Arginines are awkward neighbours for a binder: their charged tips need polar partners, while their long stems favor hydrophobic cover. This site, on a DUF4288 domain-containing protein from Micromonospora, mixes them with exposed hydrophobic side chains and acidic groups across strands, loops and helices.

The target sequence is: MARKTYQVIVRGRFAPLDDEQRAALLAKADDHDVFRAKFTEEGTVTYERSLLAFTFRCLVPATDEDGEAVVIGKAEALAAAAVSGIGADYRDLRSVSTDLDNIKIRRREHRYS

The starting binder, with two helices and 63 residues, is: SEEELYEMEESLEQLLNFLLEERKKASGIEKKEIEQEMRKVRKAMKQVERMMDEAEKERRRSQ

Modelled complex:
């Protein structure tokens, strides 16, 4: 039973790509532009035409008992699946999680101050 | 919607902060790639700000 939601950004480097993989990723690059990415439970992967790195953004529902490592682990599993789904693999991952409630509170204060 | 615009702005701000930290660790081609990505993110944030301003104007006219 989830009591909170985290926004997680996962960034990784593409493992070496062959010519077919490069062509496929470039063909779809407009669908993976940074402006199209949203934090969703399914997540979205974005990358630049250089094909060096990718960024994955998702929402992770969590209980009060879930620690940061559990939240990040779920997000990285989703990122790995998404990268596999676009026909690629990754070399490493780095992640940052943020409590969604803290983000909304900060923005509200900024708008009203 | 205005909620979607707020979420887009937060997403871009967090990405920019992430890229700033990654840039500190990078060199050469990786650093240039990150800097190009940062410019694109900043441009997107400015576009979101314009969209939020338009939405606020429309809401005030409707109320």
């Amino acid at each position: 039973m989830a009591r909170k939601t985290y926004q997680v950004i996962v960034r990784g480097r593409f493992a070496p790509l062959d010519d077919e993989q490069r062509a496929a990723l470039l063909a779809k690059a407009d669908d993976h532009d940074v402006f199209r990415a949203k934090f969703t439970e399914e997540g979205t992967v974005t990358y630049e035409r250089s094909l060096l790195a990718f960024t994955f953004r998702c929402l992770v529902p969590a209980t009060d008992e879930d620690g940061e490592a559990v939240v990040i682990g779920k997000a990285e599993a989703l990122a790995a699946a998404a990268v596999s789904g676009i026909g690629a693999d990754y070399r490493d991952l780095r992640s940052v999680s943020t409590d969604l409630d803290n983000i909304k509170i900060r923005r509200r204060e900024h708008r009203y101050s | 919607s205005e909620e979607e615009l707020y979420e887009m702005e937060e997403s871009l701000e967090q990405l920019l902060n992430f890229l700033l930290e990654e840039r500190k660790k990078a060199s050469g081609i990786e650093k240039k790639e990150i800097e190009q990505e940062m410019r694109k993110v900043r441009k997107a944030m400015k576009q979101v700000e314009r969209m939020m301003d338009e939405a606020e104007k429309e809401r005030r006219r409707s109320q």

All structures and binding changes here are computed, reflecting how a model rates each variant's interface, and none is measured. Each mutant is built on the working design, the best so far, and compared with it.

The first mutant changes leucine 15 to methionine and methionine 52 to isoleucine. Leu15, on the first helix, only grazes the target's Ile9, Val34, Thr55 and Arg57; Met52, on the second, has no lasting contact. The pair is predicted to be harmless and is not kept. Met15 rests against Arg57 and Ile52 stays unengaged, while the binder's Ser11 loses its hydrogen bond to Arg57, so gains and losses may cancel.

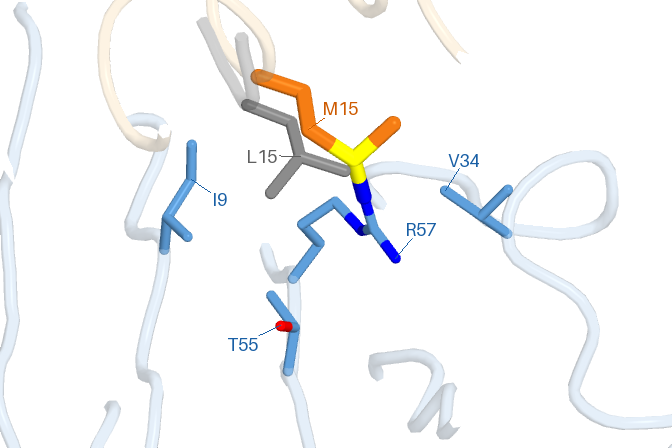
Leucine 15 to methionine near Ile9, Val34, Thr55 and Arg57, with the old side chain gray, the new one orange and target residues blue. In every panel, a dashed line is a polar contact in that particular model; a bond that most other predictions lack is treated as absent in the text.

Next comes glutamine 14 to leucine, at a first-helix position that brushes the target's Gln7, Ile9, Thr98 and Ile103. The predicted effect is neutral, and glutamine stays. Leucine settles against Thr98, but the Ser11 hydrogen bond again disappears, perhaps offsetting the added packing.

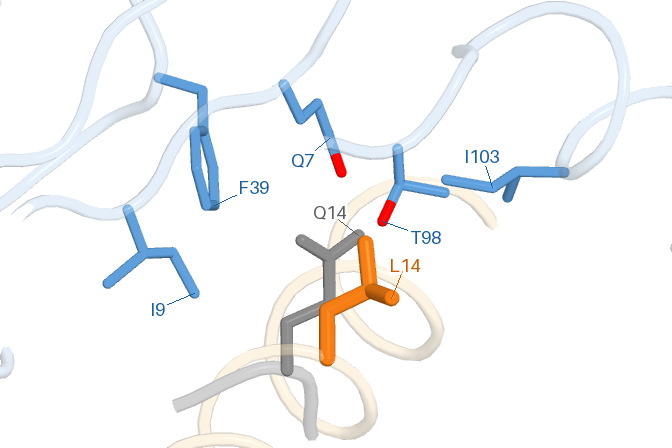
Glutamine 14 to leucine among the target's Gln7, Ile9, Thr98 and Ile103.

Phenylalanine 18 to glutamine is paired with valine 41 to glutamate. Phe18 lies across the target's strands, on Ile9, Arg11, Arg94, Ser95 and Val96, while Val41 on the second helix skims the target's Val34. This mutant comes out behind in the prediction, with no reliable placement on the target. Losing the ring's broad cover is a plausible cause, but so is putting a charge beside a hydrophobic residue.

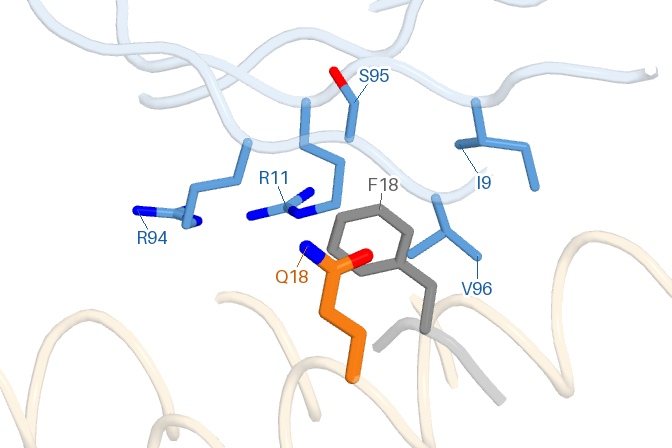
Phenylalanine 18 to glutamine beside the target's Ile9, Arg11, Arg94, Ser95 and Val96.

Another mutant introduces aromatic rings, through leucine 15 to tryptophan and glutamate 33 to tyrosine. Leu15 makes only light contact, whereas Glu33, on the second helix, hydrogen bonds to the target's Ser50 and leans on Leu52. The combination is predicted to be severely damaging, and the binding mode becomes uncertain. Tryptophan may be too bulky where methionine fits, or tyrosine may suit the target's loop poorly.

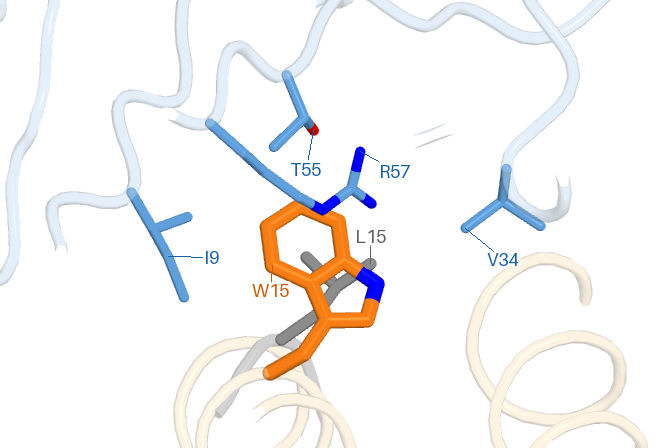
Leucine 15 to tryptophan near the target's Ile9, Val34, Thr55 and Arg57.

Glutamate 22 to valine comes with glutamine 47 to alanine. Glu22, on the first helix, forms a salt bridge with the target's Arg94, and Gln47, on the second, lies against its Phe35. The mutant is expected to reduce affinity, and the model cannot dock it convincingly. Both mutations remove something potentially useful, a charge pair in one case and cover for a ring in the other.

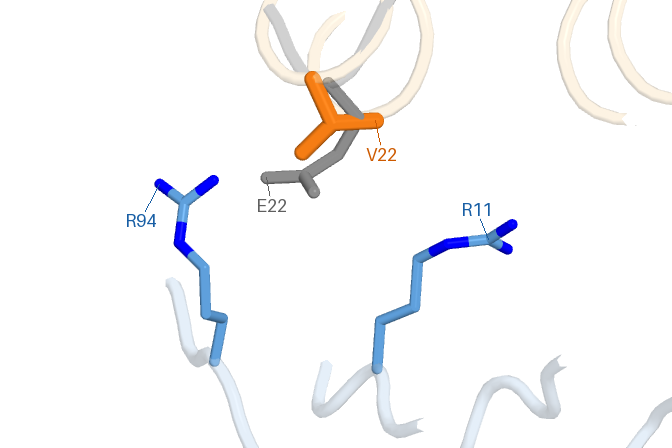
Valine replacing glutamate 22, overlaid on the earlier pose near the target's Arg11 and Arg94.

Glutamate 22 to alanine alters the partner of Arg94 on its own. This is predicted to be harmful, again without a dependable pose. With nothing else changed, the loss belongs to position 22, probably because the arginine needs an opposing charge, especially with the binder's Lys25 nearby.

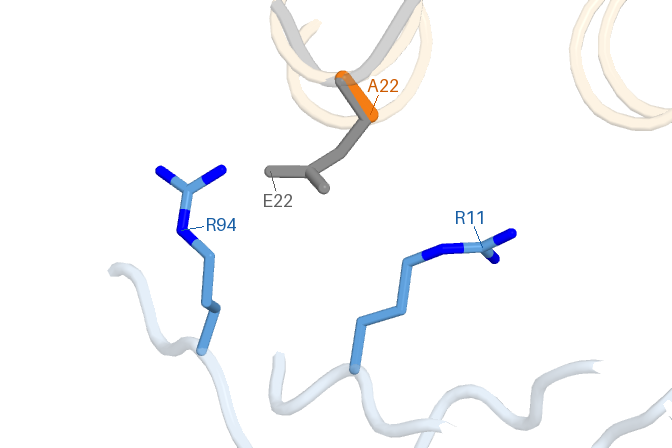
Alanine replacing glutamate 22, overlaid on the earlier pose near the target's Arg11 and Arg94.

On the second helix, glutamate 30 to arginine joins glutamate 33 to leucine. Glu30 pairs with the target's Arg13, and Glu33 touches Ser50 and Leu52. The predicted effect is strongly negative, and no trustworthy complex emerges. Arginine facing arginine should repel, and leucine cannot hydrogen bond to serine, so either mutation could be responsible.

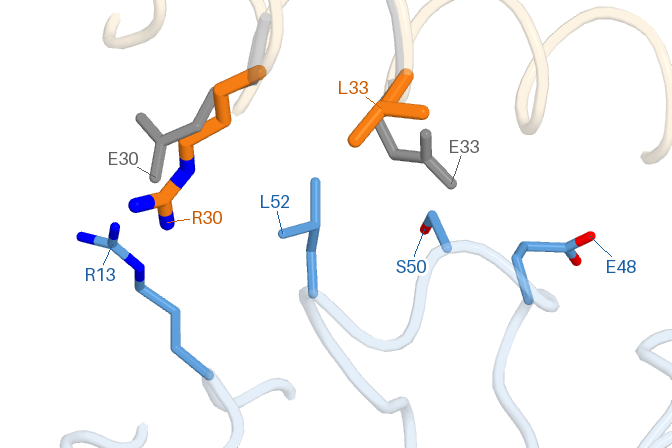
Glutamate 30 to arginine and glutamate 33 to leucine, overlaid on the earlier pose by the target's Arg13, Ser50 and Leu52.

Leucine 19 to arginine and glutamate 37 to glutamine approach the target's Arg11 from both helices. Leu19 rests on it, while Glu37 forms a salt bridge with it despite lying close to the target's acidic Glu48. The mutant falls far behind in the prediction and has no well-defined position. Together the mutations add a positive charge and remove a negative one beside Arg11, which likely makes the contact repulsive.

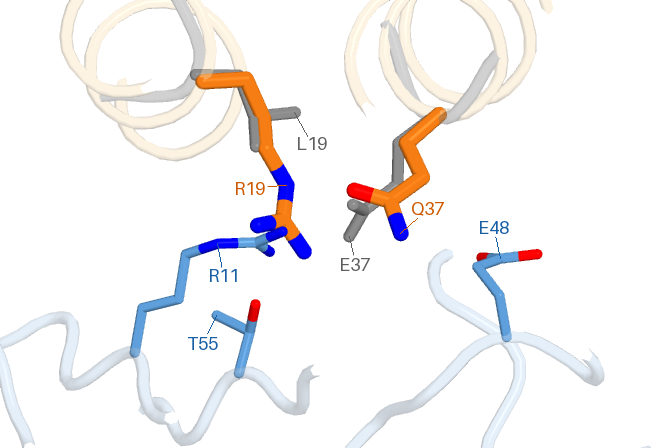
Leucine 19 to arginine and glutamate 37 to glutamine, overlaid on the earlier pose by the target's Arg11, Glu48 and Thr55.

Glutamate 10 to alanine trims a first-helix residue that lies against the target's Ile103 and Arg107 and pairs with Arg106. The mutation is predicted to be tolerated, leaving the working design unchanged. Alanine retains only a faint touch on Ile103, so this salt bridge, unlike the one at position 22, seems dispensable.

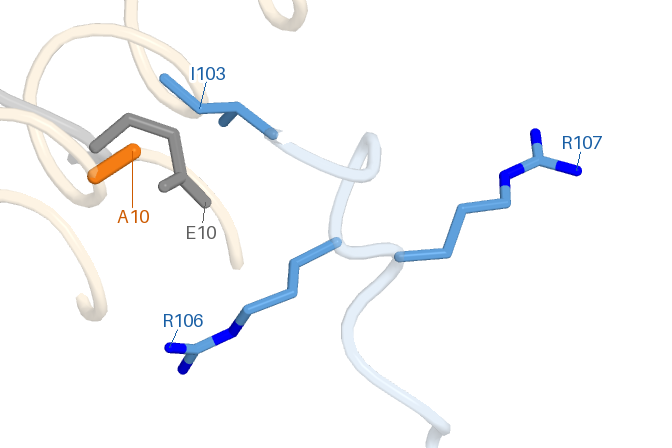
Glutamate 10 to alanine by the target's Ile103, Arg106 and Arg107.

Glutamate 10 to histidine replaces those same contacts' source with a polar ring. It is expected to enhance affinity greatly, and this mutant becomes the working design. His10 hydrogen bonds to the target's Thr98 and nestles against both Thr98 and Ile103. The binder shifts, bringing its Glu7 onto the target's Phe39, Gln14 onto Ile9 and Leu15 onto Arg11. Since alanine also removes the charge without benefit, the gain probably comes from the ring's ability to pack and hydrogen bond at once.

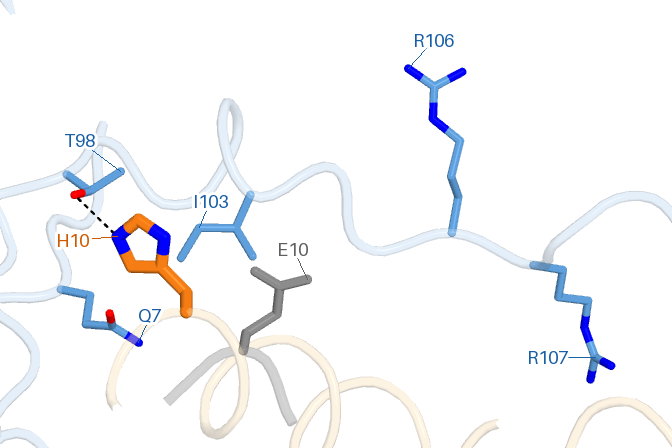
Glutamate 10 to histidine among the target's Gln7, Thr98, Ile103, Arg106 and Arg107.

With His10 in place, the next mutation is lysine 40 to histidine, on the second helix, where lysine forms salt bridges with the target's Asp33 and Glu48. The predicted effect is negative. Histidine hydrogen bonds to both acids and reaches Val34, but the binder moves and His10 loses its hydrogen bond to Thr98. A shorter, mostly neutral side chain is probably a poor substitute for lysine's full charge.

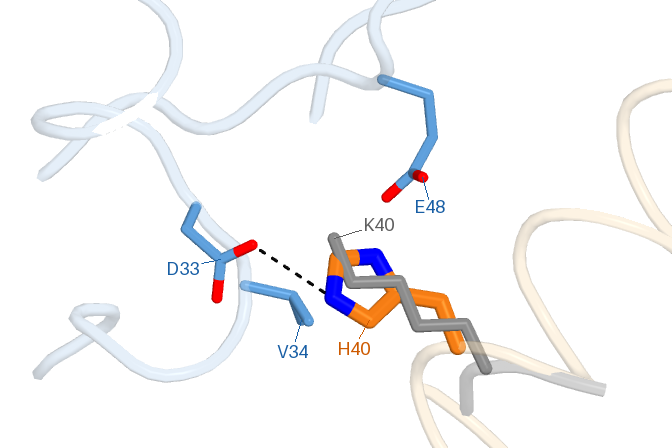
Lysine 40 to histidine by the target's Asp33, Val34 and Glu48.

Lysine 40 to histidine is then combined with leucine 15 to isoleucine. In the working design, Lys40 pairs with those acids and Leu15 leans on the target's Arg11. This mutant is predicted to be harmful too. In a shifted pose, Ile15 meets Ile9, Thr55 and Arg57, while His40 again trades salt bridges for hydrogen bonds. The histidine could account for the loss, and the new packing does not rescue it.

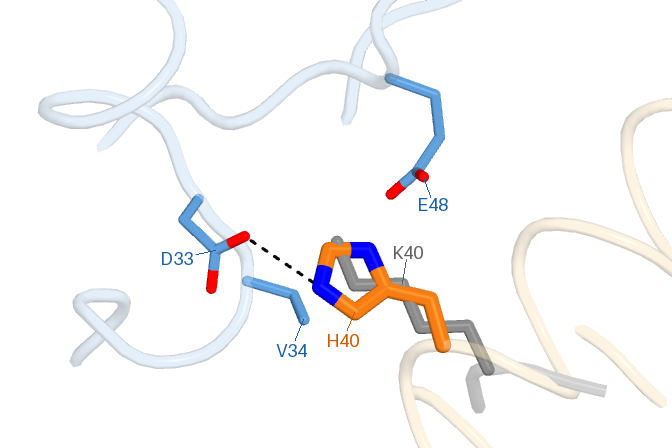
Lysine 40 to histidine in the double mutant, by the target's Asp33, Val34 and Glu48.

Glutamate 22 to aspartate shortens a side chain that now pairs with the target's Arg11 as well as Arg94. The mutant comes out level in the prediction and is set aside. Aspartate keeps only the bridge to Arg94, suggesting that this charge pair matters more than the extra reach.

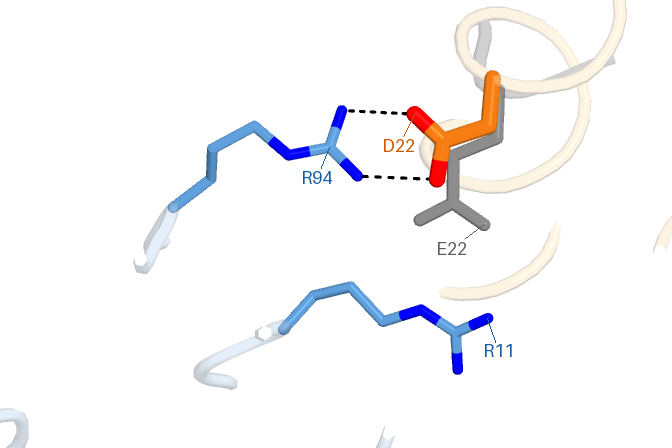
Glutamate 22 to aspartate near the target's Arg11 and Arg94.

Glutamate 7 to arginine reverses a charge early in the first helix. Glu7 lies on the target's Phe39 and Leu100 and makes a backbone hydrogen bond to Gln7. The reversal is predicted to be harmless and is not adopted. Arginine preserves these contacts, which apparently depend on the backbone and the side chain's stem rather than its charge.

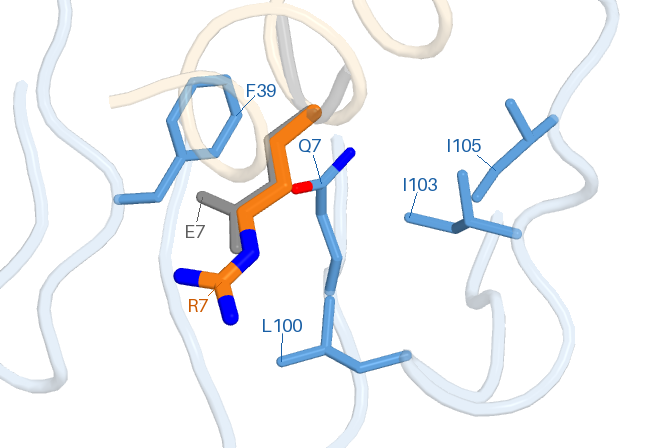
Glutamate 7 to arginine by the target's Gln7, Phe39 and Leu100.

Glutamate 22 to asparagine accompanies glutamate 56 to aspartate. Glu22 bridges to Arg11 and Arg94, whereas Glu56, late in the second helix, hardly reaches the target's Arg108 and His110. The pair is expected to reduce affinity sharply, and the model finds no convincing arrangement. Asparagine resembles the tolerated aspartate but lacks its charge, making position 22 the likelier cause, though neither mutation is tested alone.

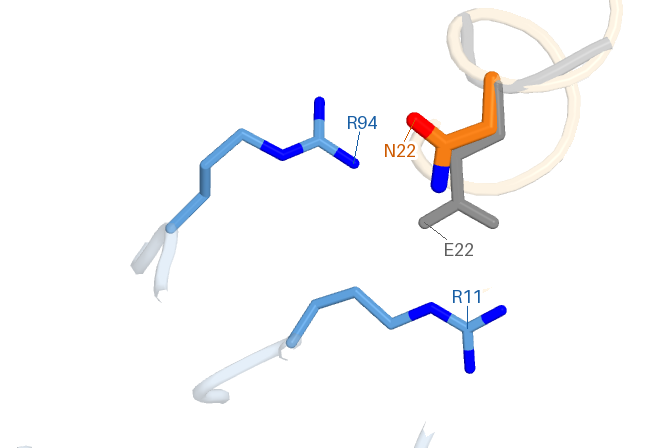
Asparagine replacing glutamate 22, overlaid on the earlier pose near the target's Arg11 and Arg94.

Glutamate 7 to arginine returns alongside serine 11 to glycine. Glu7 contacts the target's Gln7, Phe39 and Leu100, and Ser11, one turn along, touches Phe39 and hydrogen bonds to Arg57. This mutant is predicted to be advantageous and becomes the working design. Arg7 keeps the Gln7 and Leu100 contacts, and Gly11 only skims Gln7, Ile9 and Phe39. The binder's Gln14 gains a hydrogen bond to Thr98, and its Phe18 reaches Ile9. Because Arg7 alone is neutral, glycine seems to make the difference, at least in its company, perhaps by letting the helix sit closer.

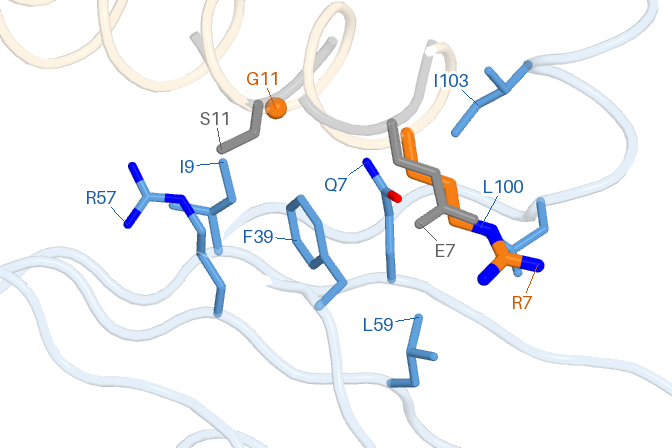
Glutamate 7 to arginine and serine 11 to glycine among the target's Gln7, Ile9, Phe39, Arg57 and Leu100.

The best design overall carries Arg7, His10 and Gly11, and comes out far ahead of the start in the prediction, with a confidently modelled interface.

Its sequence is: SEEELYRMEHGLEQLLNFLLEERKKASGIEKKEIEQEMRKVRKAMKQVERMMDEAEKERRRSQ

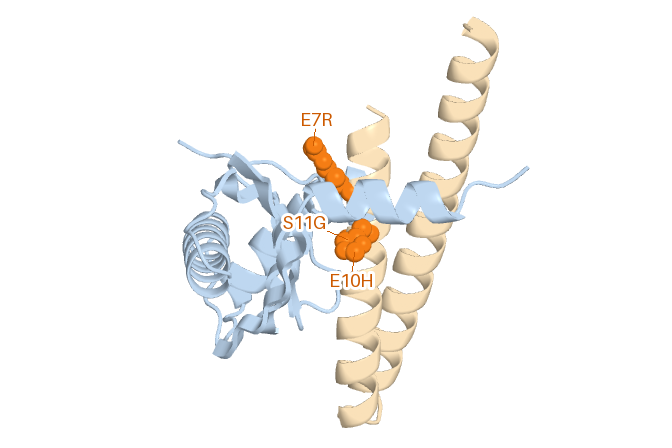
The final complex, with the target pale blue, the binder pale orange and the side chains that differ from the start as orange spheres.

For this target, the predictions favor histidine at binder position 10, against the target's Thr98 and Ile103, and glycine at 11 together with Arg7, although position 7 otherwise accepts either charge. They most clearly favor an acid at 22 facing Arg94, and lysine over histidine at 40 facing Asp33 and Glu48. Evidence from double mutants, which is less certain, supports keeping Phe18 across the strands, Leu19 and Glu37 around Arg11, Glu30 opposite Arg13, and Glu33 by Ser50 and Leu52, with a medium-sized hydrophobic residue at 15. They argue against neutralizing positions 22 or 40, and more tentatively against adding positive charge beside Arg11 or Arg13, or bulky rings at 15 and 33.